# A nanobody interface on chloroplast translation initiation factor IF-1

This site on chloroplast translation initiation factor IF-1 poses a problem of mixed chemistry. Its strands and loops place aromatic and aliphatic side chains beside charged residues and exposed backbone. A binder has to cover the nonpolar surface while leaving each polar group either a hydrogen-bond partner or access to water.

Target sequence: MADRELIEMEGTVIESLPNAMFQVELENGFQVLAHISGKIRRNSIKILLGDRVVVELTPYDLTKGRITYRLRNKEKGPGTSKVT

Starting nanobody (VHH) sequence: EVQLVESGGGLVQPGRSLTLSCAASGFLSRYFTMGWYRQAPGKQRELVAAIQGEGTMYADSVKGRFTISRDNAKNSIYLQMNSLRPEDTALYYCAAMGLVGYEPTDYWGQGTQVTVSS

Here is the predicted structure of the unmutated complex.
Amino acid sequence: MADRELIEMEGTVIESLPNAMFQVELENGFQVLAHISGKIRRNSIKILLGDRVVVELTPYDLTKGRITYRLRNKEKGPGTSKVT
Amino acid sequence: EVQLVESGGGLVQPGRSLTLSCAASGFLSRYFTMGWYRQAPGKQRELVAAIQGEGTMYADSVKGRFTISRDNAKNSIYLQMNSLRPEDTALYYCAAMGLVGYEPTDYWGQGTQVTVSS
Repeated sequence: MADRELIEMEGTVIESLPNAMFQVELENGFQVLAHISGKIRRNSIKILLGDRVVVELTPYDLTKGRITYRLRNKEKGPGTSKVT
Repeated sequence: EVQLVESGGGLVQPGRSLTLSCAASGFLSRYFTMGWYRQAPGKQRELVAAIQGEGTMYADSVKGRFTISRDNAKNSIYLQMNSLRPEDTALYYCAAMGLVGYEPTDYWGQGTQVTVSS
């Protein structure tokens, strides 16, 4: 059982990459390499350049993340992280 | 050879300040996500603050009291720690996270001890 704290942050897709990978600029200015979650894949959600997304990171690798939601225009994501 | 060397730790009274420094060598820190982590006895290592470019991130427990900064000319990062509390007592580590030849890479220092006690 992992004792890690997950970080969730909103971001904007700034680059679409091969193999369902995306560069995402987080709200704090960090850029992370993100892959889509199984939830996104199972629901056939397309992630496109400029989309707003929710990205999940671990505190132990702040360069990578996982896209868990695609936000509608001006919609807030689920929950907030304990780090900002 | 890659090295991260922390300094600036010590014994201080509650409410006082310290500045930690981390000098990087063997790589350019400006191209990495740099962070401060801490580990108190019997606890897991936790993120304190991180910097990537101009972006910063802080643990809620230190937000408003600690400030991370970077001096690219000195290839160094710093942690200004104000209003120190006994619960800030820990071994503080500098870390670099990034990619070398498209491979995820992290580097860690040996740590510098901060003890806050009256």

All structures and binding outcomes here are predictions, with no measured affinities behind them. Residues are numbered sequentially along each chain, not by an antibody scheme. Each candidate is made from, and compared with, the best design so far, called the parent.

In the starting model, the binder's CDR2 gathers around target F30, with A50, Q52 and M57 against that residue. Binder T33 in CDR1 spans target F30 and L62, and binder M97 in CDR3 also meets L62. From the framework, binder Y37, R45 and L47 engage the target loop containing P59, Y60 and L62.

## CDR2 and the strand around target F30

The first candidate, Q52F in CDR2, is predicted to weaken binding sharply. In the parent, binder Q52 rests against target F30 and forms a hydrogen bond with the backbone of target Q31. With phenylalanine, the complex cannot be modelled reliably. An aromatic ring might seem a natural partner for F30, but it cannot make the hydrogen bond, and its bulk may fit poorly beside the strand.

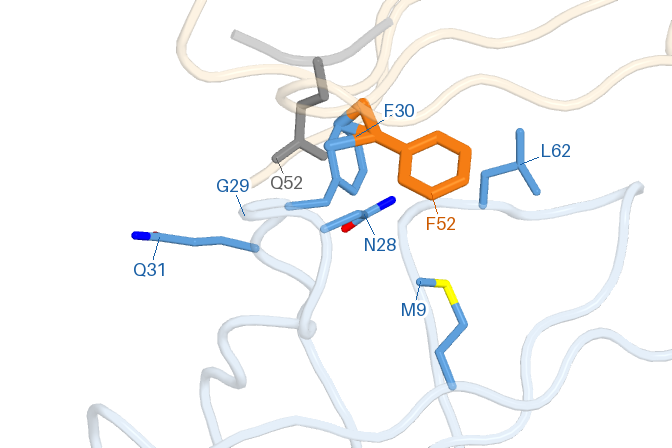
Binder edit Q52F, with the old side chain in gray, the new one in orange and target residues, including F30, Q31 and L62, in blue. Throughout, dashed lines are the polar contacts of just the one model drawn; the description keeps to bonds found in a majority of the models.

One position earlier, I51L is predicted to be neutral. Binder I51 only grazes target F30, and leucine does the same. Exchanging hydrophobic side chains of equal size apparently changes little where direct contact is so slight. The parent keeps I51.

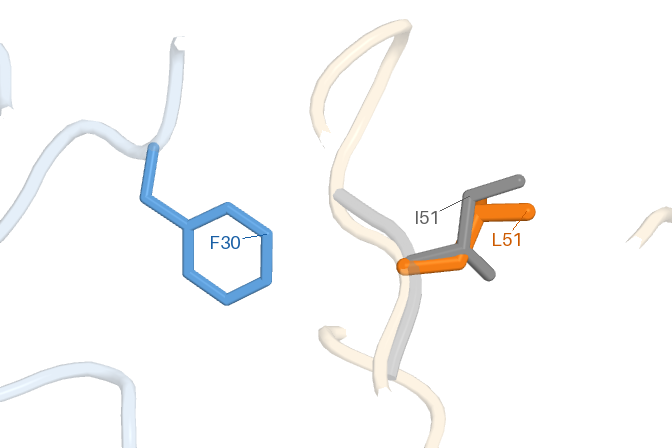
Binder edit I51L beside target F30.

A50F, at the start of CDR2, is computed to be strongly unfavorable. The methyl group of binder A50 sits against target F30, whereas the phenylalanine candidate has no dependable placement on the target. The likely reason is space: where a methyl already reaches the target, a whole ring could push the surfaces apart.

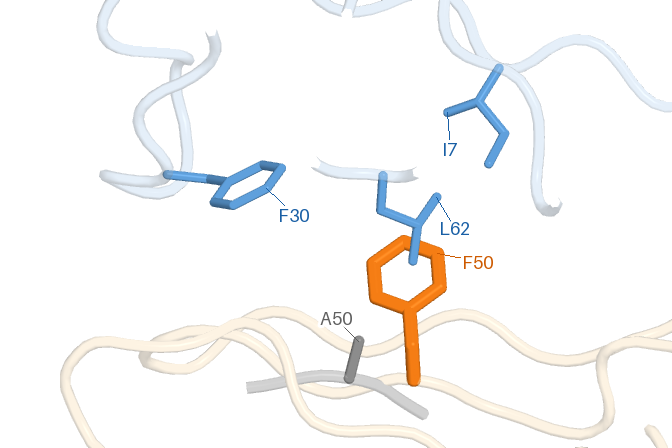
Binder edit A50F with target I7, F30 and L62.

The Q52E candidate is predicted to weaken binding. It yields no trustworthy bound model, so the fate of the parent's contacts with target F30 and Q31 is unclear. Glutamate has nearly the shape of glutamine, but it is charged and cannot donate a hydrogen bond. Together with the larger penalty for Q52F, this suggests that both the shape and the neutral amide of binder Q52 matter.

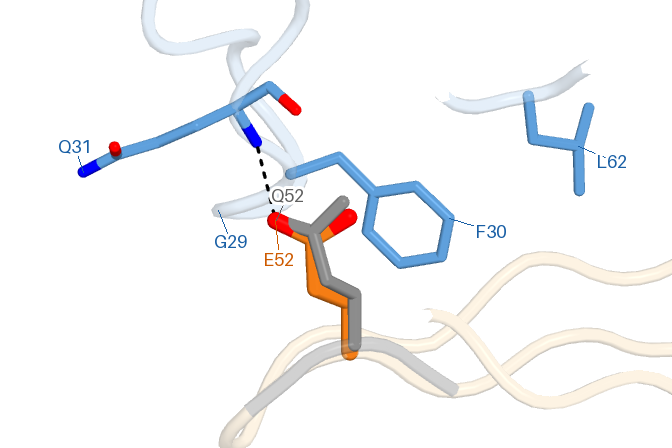
Binder edit Q52E near target G29, F30 and Q31.

## CDR3 beside target D61

In CDR3, P104W is computed to leave binding about unchanged. Binder P104 makes only glancing contact with target K64, while tryptophan lies against target D61 and hydrogen-bonds to it. The added contacts bring no predicted gain, perhaps because they are offset by the cost of fitting a large ring and removing water from a carboxylate. The edit is not kept.

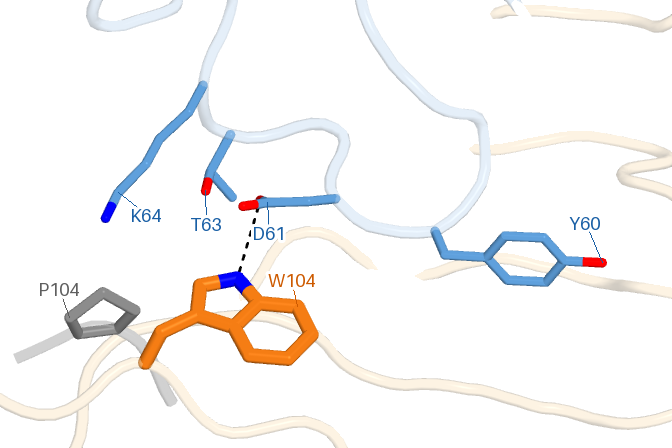
Binder edit P104W with target Y60, D61, T63 and K64.

## The CDR2 turn and the residues that follow it

M57Q is predicted to be deleterious. In the parent, binder M57 lies against target F30 and against V83 and T84 at the target's C terminus. The glutamine candidate's binding geometry is uncertain. Glutamine has a similar reach to methionine, so the penalty plausibly comes from putting a polar amide where a nonpolar thioether meets the aromatic residue.

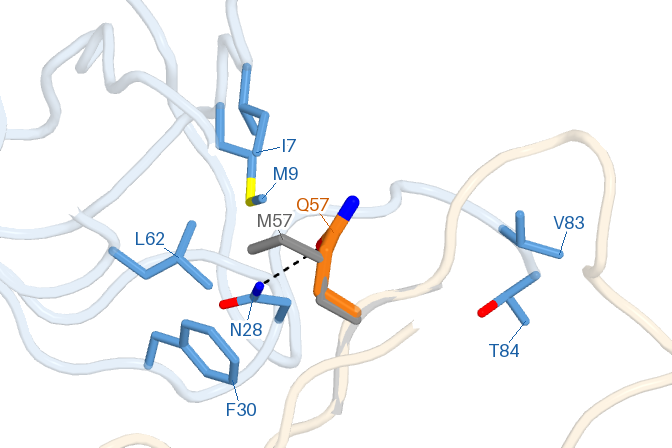
Binder edit M57Q among target M9, F30, V83 and T84.

At the CDR2 turn, G55Y is computed to be unfavorable. Binder G55 lightly brushes target N28, G29 and F30, and no reliable complex emerges with tyrosine. Such faint contacts do not explain the result. Glycine may allow a backbone shape that tyrosine resists, or the turn may pass too close to the target to admit a ring.

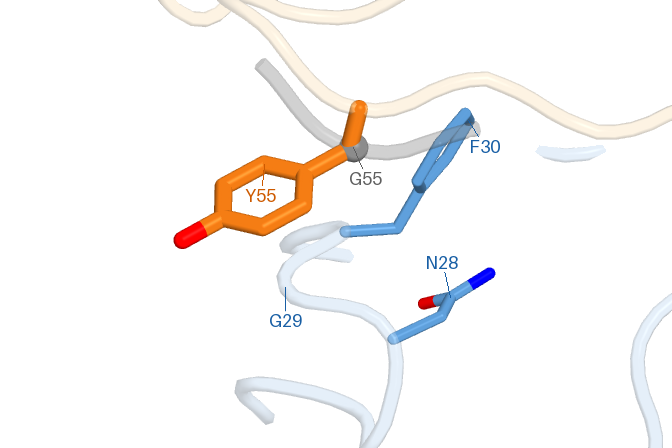
Binder edit G55Y beside target N28, G29 and F30.

Removing a side chain with M57G is predicted to weaken binding greatly. Glycine has nothing to replace methionine's packing against target F30, V83 and T84, and the candidate cannot be placed with confidence. The penalty exceeds that of M57Q, consistent with a need for reach as well as nonpolar character, though added backbone flexibility may contribute. The starting design remains the parent.

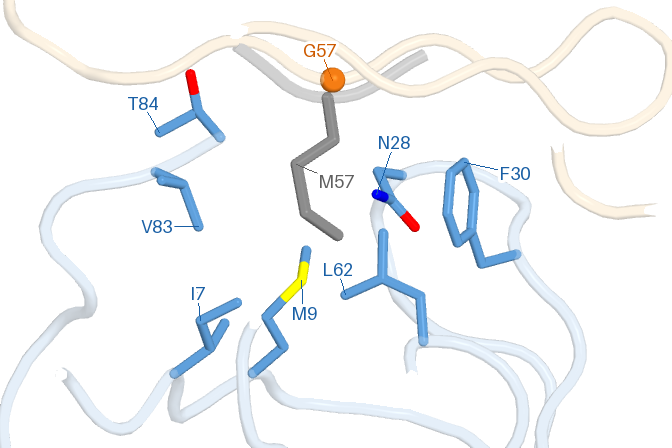
Binder edit M57G laid onto the parent's pose, with target M9, F30, V83 and T84.

## CDR3 and CDR2 on either side of target L62

The CDR3 edit G98K is predicted to strengthen binding substantially. Lysine, like the glycine before it, only skims target T63. The new contacts appear next door, where binder L99 now packs against target L33, T63 and K64. No salt bridge is modelled for the lysine, so the benefit is probably indirect: replacing a flexible glycine may favor a loop shape that presents L99 to the target. Whether other side chains would do the same is untested. G98K is carried forward in the new parent.

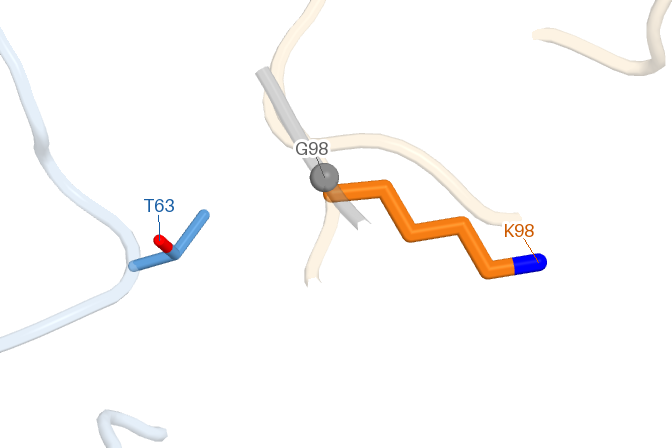
Binder edit G98K beside target T63.

On this parent, A50D in CDR2 is predicted to be highly deleterious. Alanine's contact with target F30 gives way to a model too uncertain to interpret. Aspartate is both larger and charged, and burying a carboxylate against a phenyl ring would cost it water without supplying a polar partner. Crowding and desolvation could each contribute.

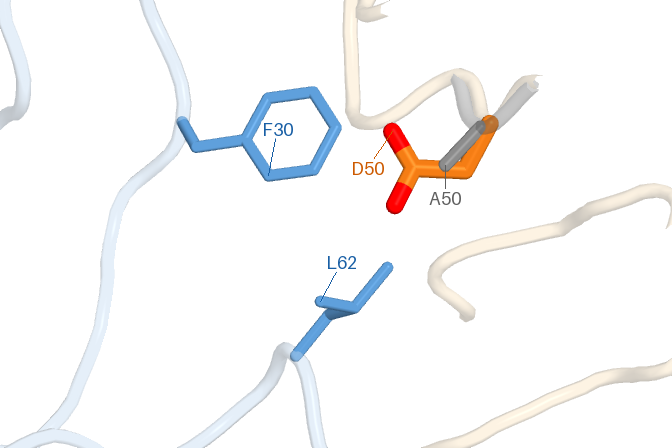
Binder edit A50D laid onto the parent's pose, with target F30 and L62.

M97Y, near the base of CDR3, is computed to be very unfavorable. Binder M97 nestles against target L62 in the parent, while the tyrosine candidate gives no credible bound arrangement. Methionine can bend around a branched leucine, and a rigid ring with a polar tip probably cannot fit the same space.

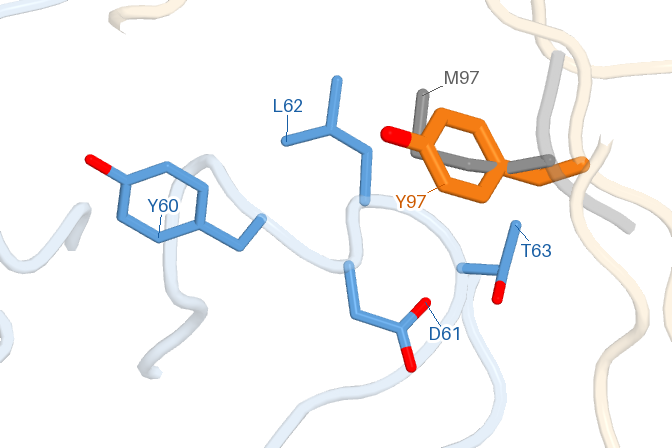
Binder edit M97Y with target Y60, D61, L62 and T63.

The P104T candidate is predicted to be beneficial. In this parent, binder P104 has only marginal contact with target D61, T63 and K64. Threonine packs against and hydrogen-bonds to both D61 and T63, and binder M97 gains contact with target D61. A small hydroxyl-bearing residue seems well matched to this polar loop, engaging T63 where tryptophan did not. However, P104W was assessed without G98K, so that comparison is imperfect. The parent becomes G98K/P104T.

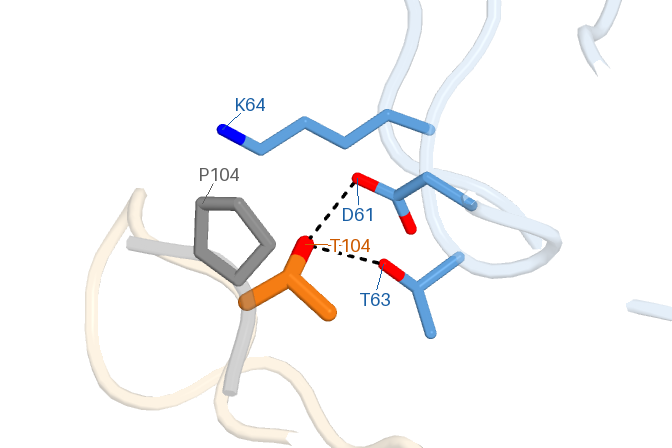
Binder edit P104T with target D61, T63 and K64.

Back in CDR2, A50M is predicted to weaken binding severely. Methionine retains alanine's contact with target F30 and also reaches target L62, while binder M57 picks up target M9. At the same time, binder T33 loses its packing against target F30, and binder T104 its packing against target T63. The longer side chain appears to shift the interface at its neighbors' expense. With aromatic, acidic and flexible nonpolar replacements all heavily penalized, size is the simplest shared explanation, and A50 stays.

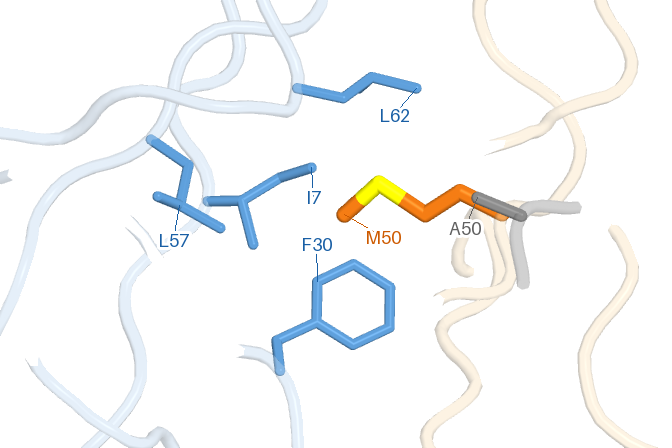
Binder edit A50M with target I7, F30, L57 and L62.

## The strand surface at target L33 and F30

For Y102D in CDR3, the predicted effect is neutral. Binder Y102 leans on target L33, and its backbone hydrogen-bonds to target K64. Aspartate gives up the L33 packing but preserves the backbone bond. The ring therefore seems dispensable, possibly because binder L99 also covers L33. With no computed advantage to the edit, the parent retains Y102.

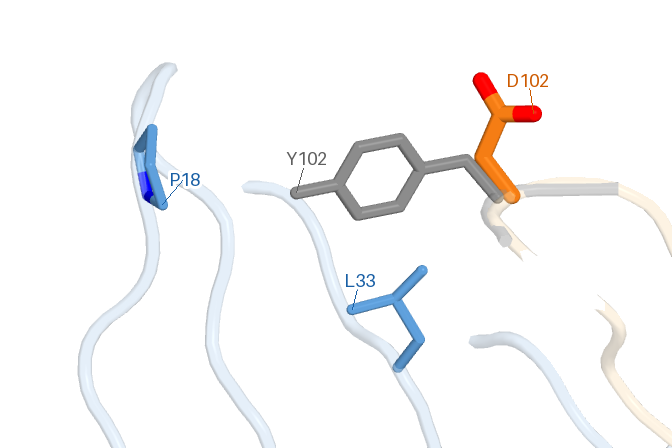
Binder edit Y102D near target P18 and L33.

The CDR2 edit I51W is computed to be unfavorable. Tryptophan has no more than isoleucine's slight contact with target F30, but elsewhere binder M97 loses its packing against target L62. Since leucine is tolerated at this position, the much larger ring may disturb the nanobody's own packing and pass that change on to CDR3. The edit is dropped.

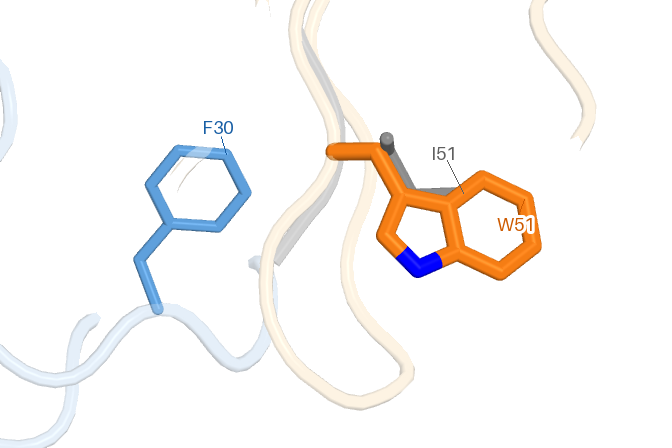
Binder edit I51W beside target F30.

M57N is predicted to be strongly deleterious. In the current parent, binder M57 packs against target F30 alone. Asparagine still meets F30 and adds target M9, but binder T33 loses its hold on F30. A short polar amide is probably a poor substitute on this nonpolar surface, even when it is close enough to touch. That reading also fits M57Q and M57G, and the parent is unchanged.

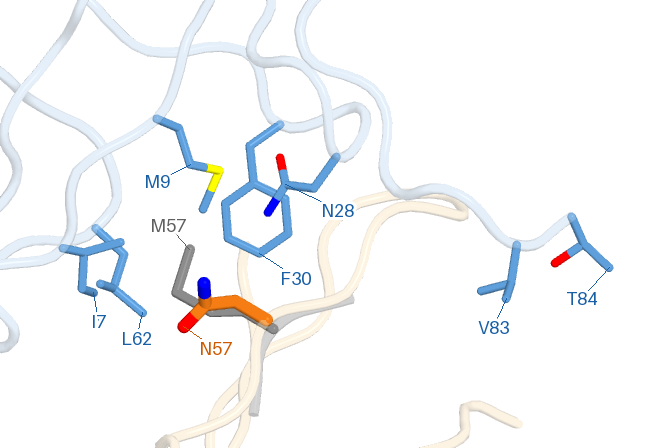
Binder edit M57N among target I7, M9, F30 and L62.

## The interface as a whole

The best design overall is G98K/P104T, which is predicted to bind far more strongly than the starting nanobody and has a confidently modelled interface.

Its sequence: EVQLVESGGGLVQPGRSLTLSCAASGFLSRYFTMGWYRQAPGKQRELVAAIQGEGTMYADSVKGRFTISRDNAKNSIYLQMNSLRPEDTALYYCAAMKLVGYETTDYWGQGTQVTVSS

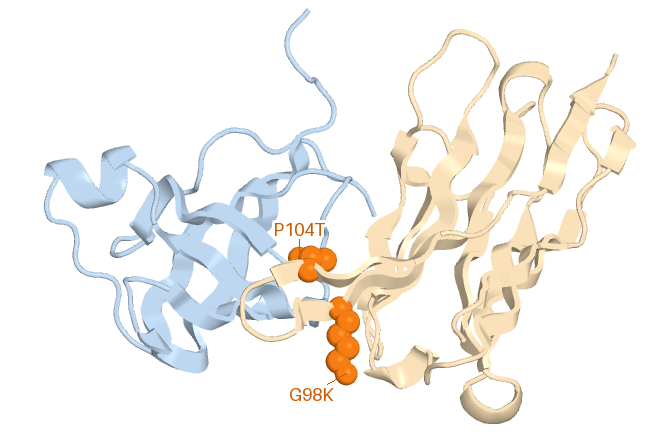
The whole final complex, with the target in pale blue, the binder in pale orange and the side chains changed by G98K/P104T as orange spheres.

The predictions favor a binder that fits closely around target F30 and L62. On the binder, that means a very small side chain at position 50, a neutral amide at 52 that can bond to the target Q31 backbone, and long, flexible, nonpolar side chains at 57 and 97. Binder T33 and L47 add packing, while binder Y37 bonds to the backbone of target P59 and the backbone of binder T56 bonds to target N28. These supporting residues were never edited, so their preferences are unknown.

In CDR3, the predictions favor lysine over glycine at binder position 98, apparently to bring binder L99 onto target L33 and K64. At binder position 104 they favor threonine, a small polar partner for target D61 and T63. Binder position 102 keeps its backbone bond to target K64 with either tyrosine or aspartate, and position 51 accepts either isoleucine or leucine.

They disfavor added bulk at binder positions 50, 51 and 55, an aromatic ring at 52 or 97, a negative charge at 50 or 52, and a polar or missing side chain at 57. Extra contacts at an edited residue do not by themselves bring a predicted gain, so each edit is best judged together with what its neighbors gain or lose.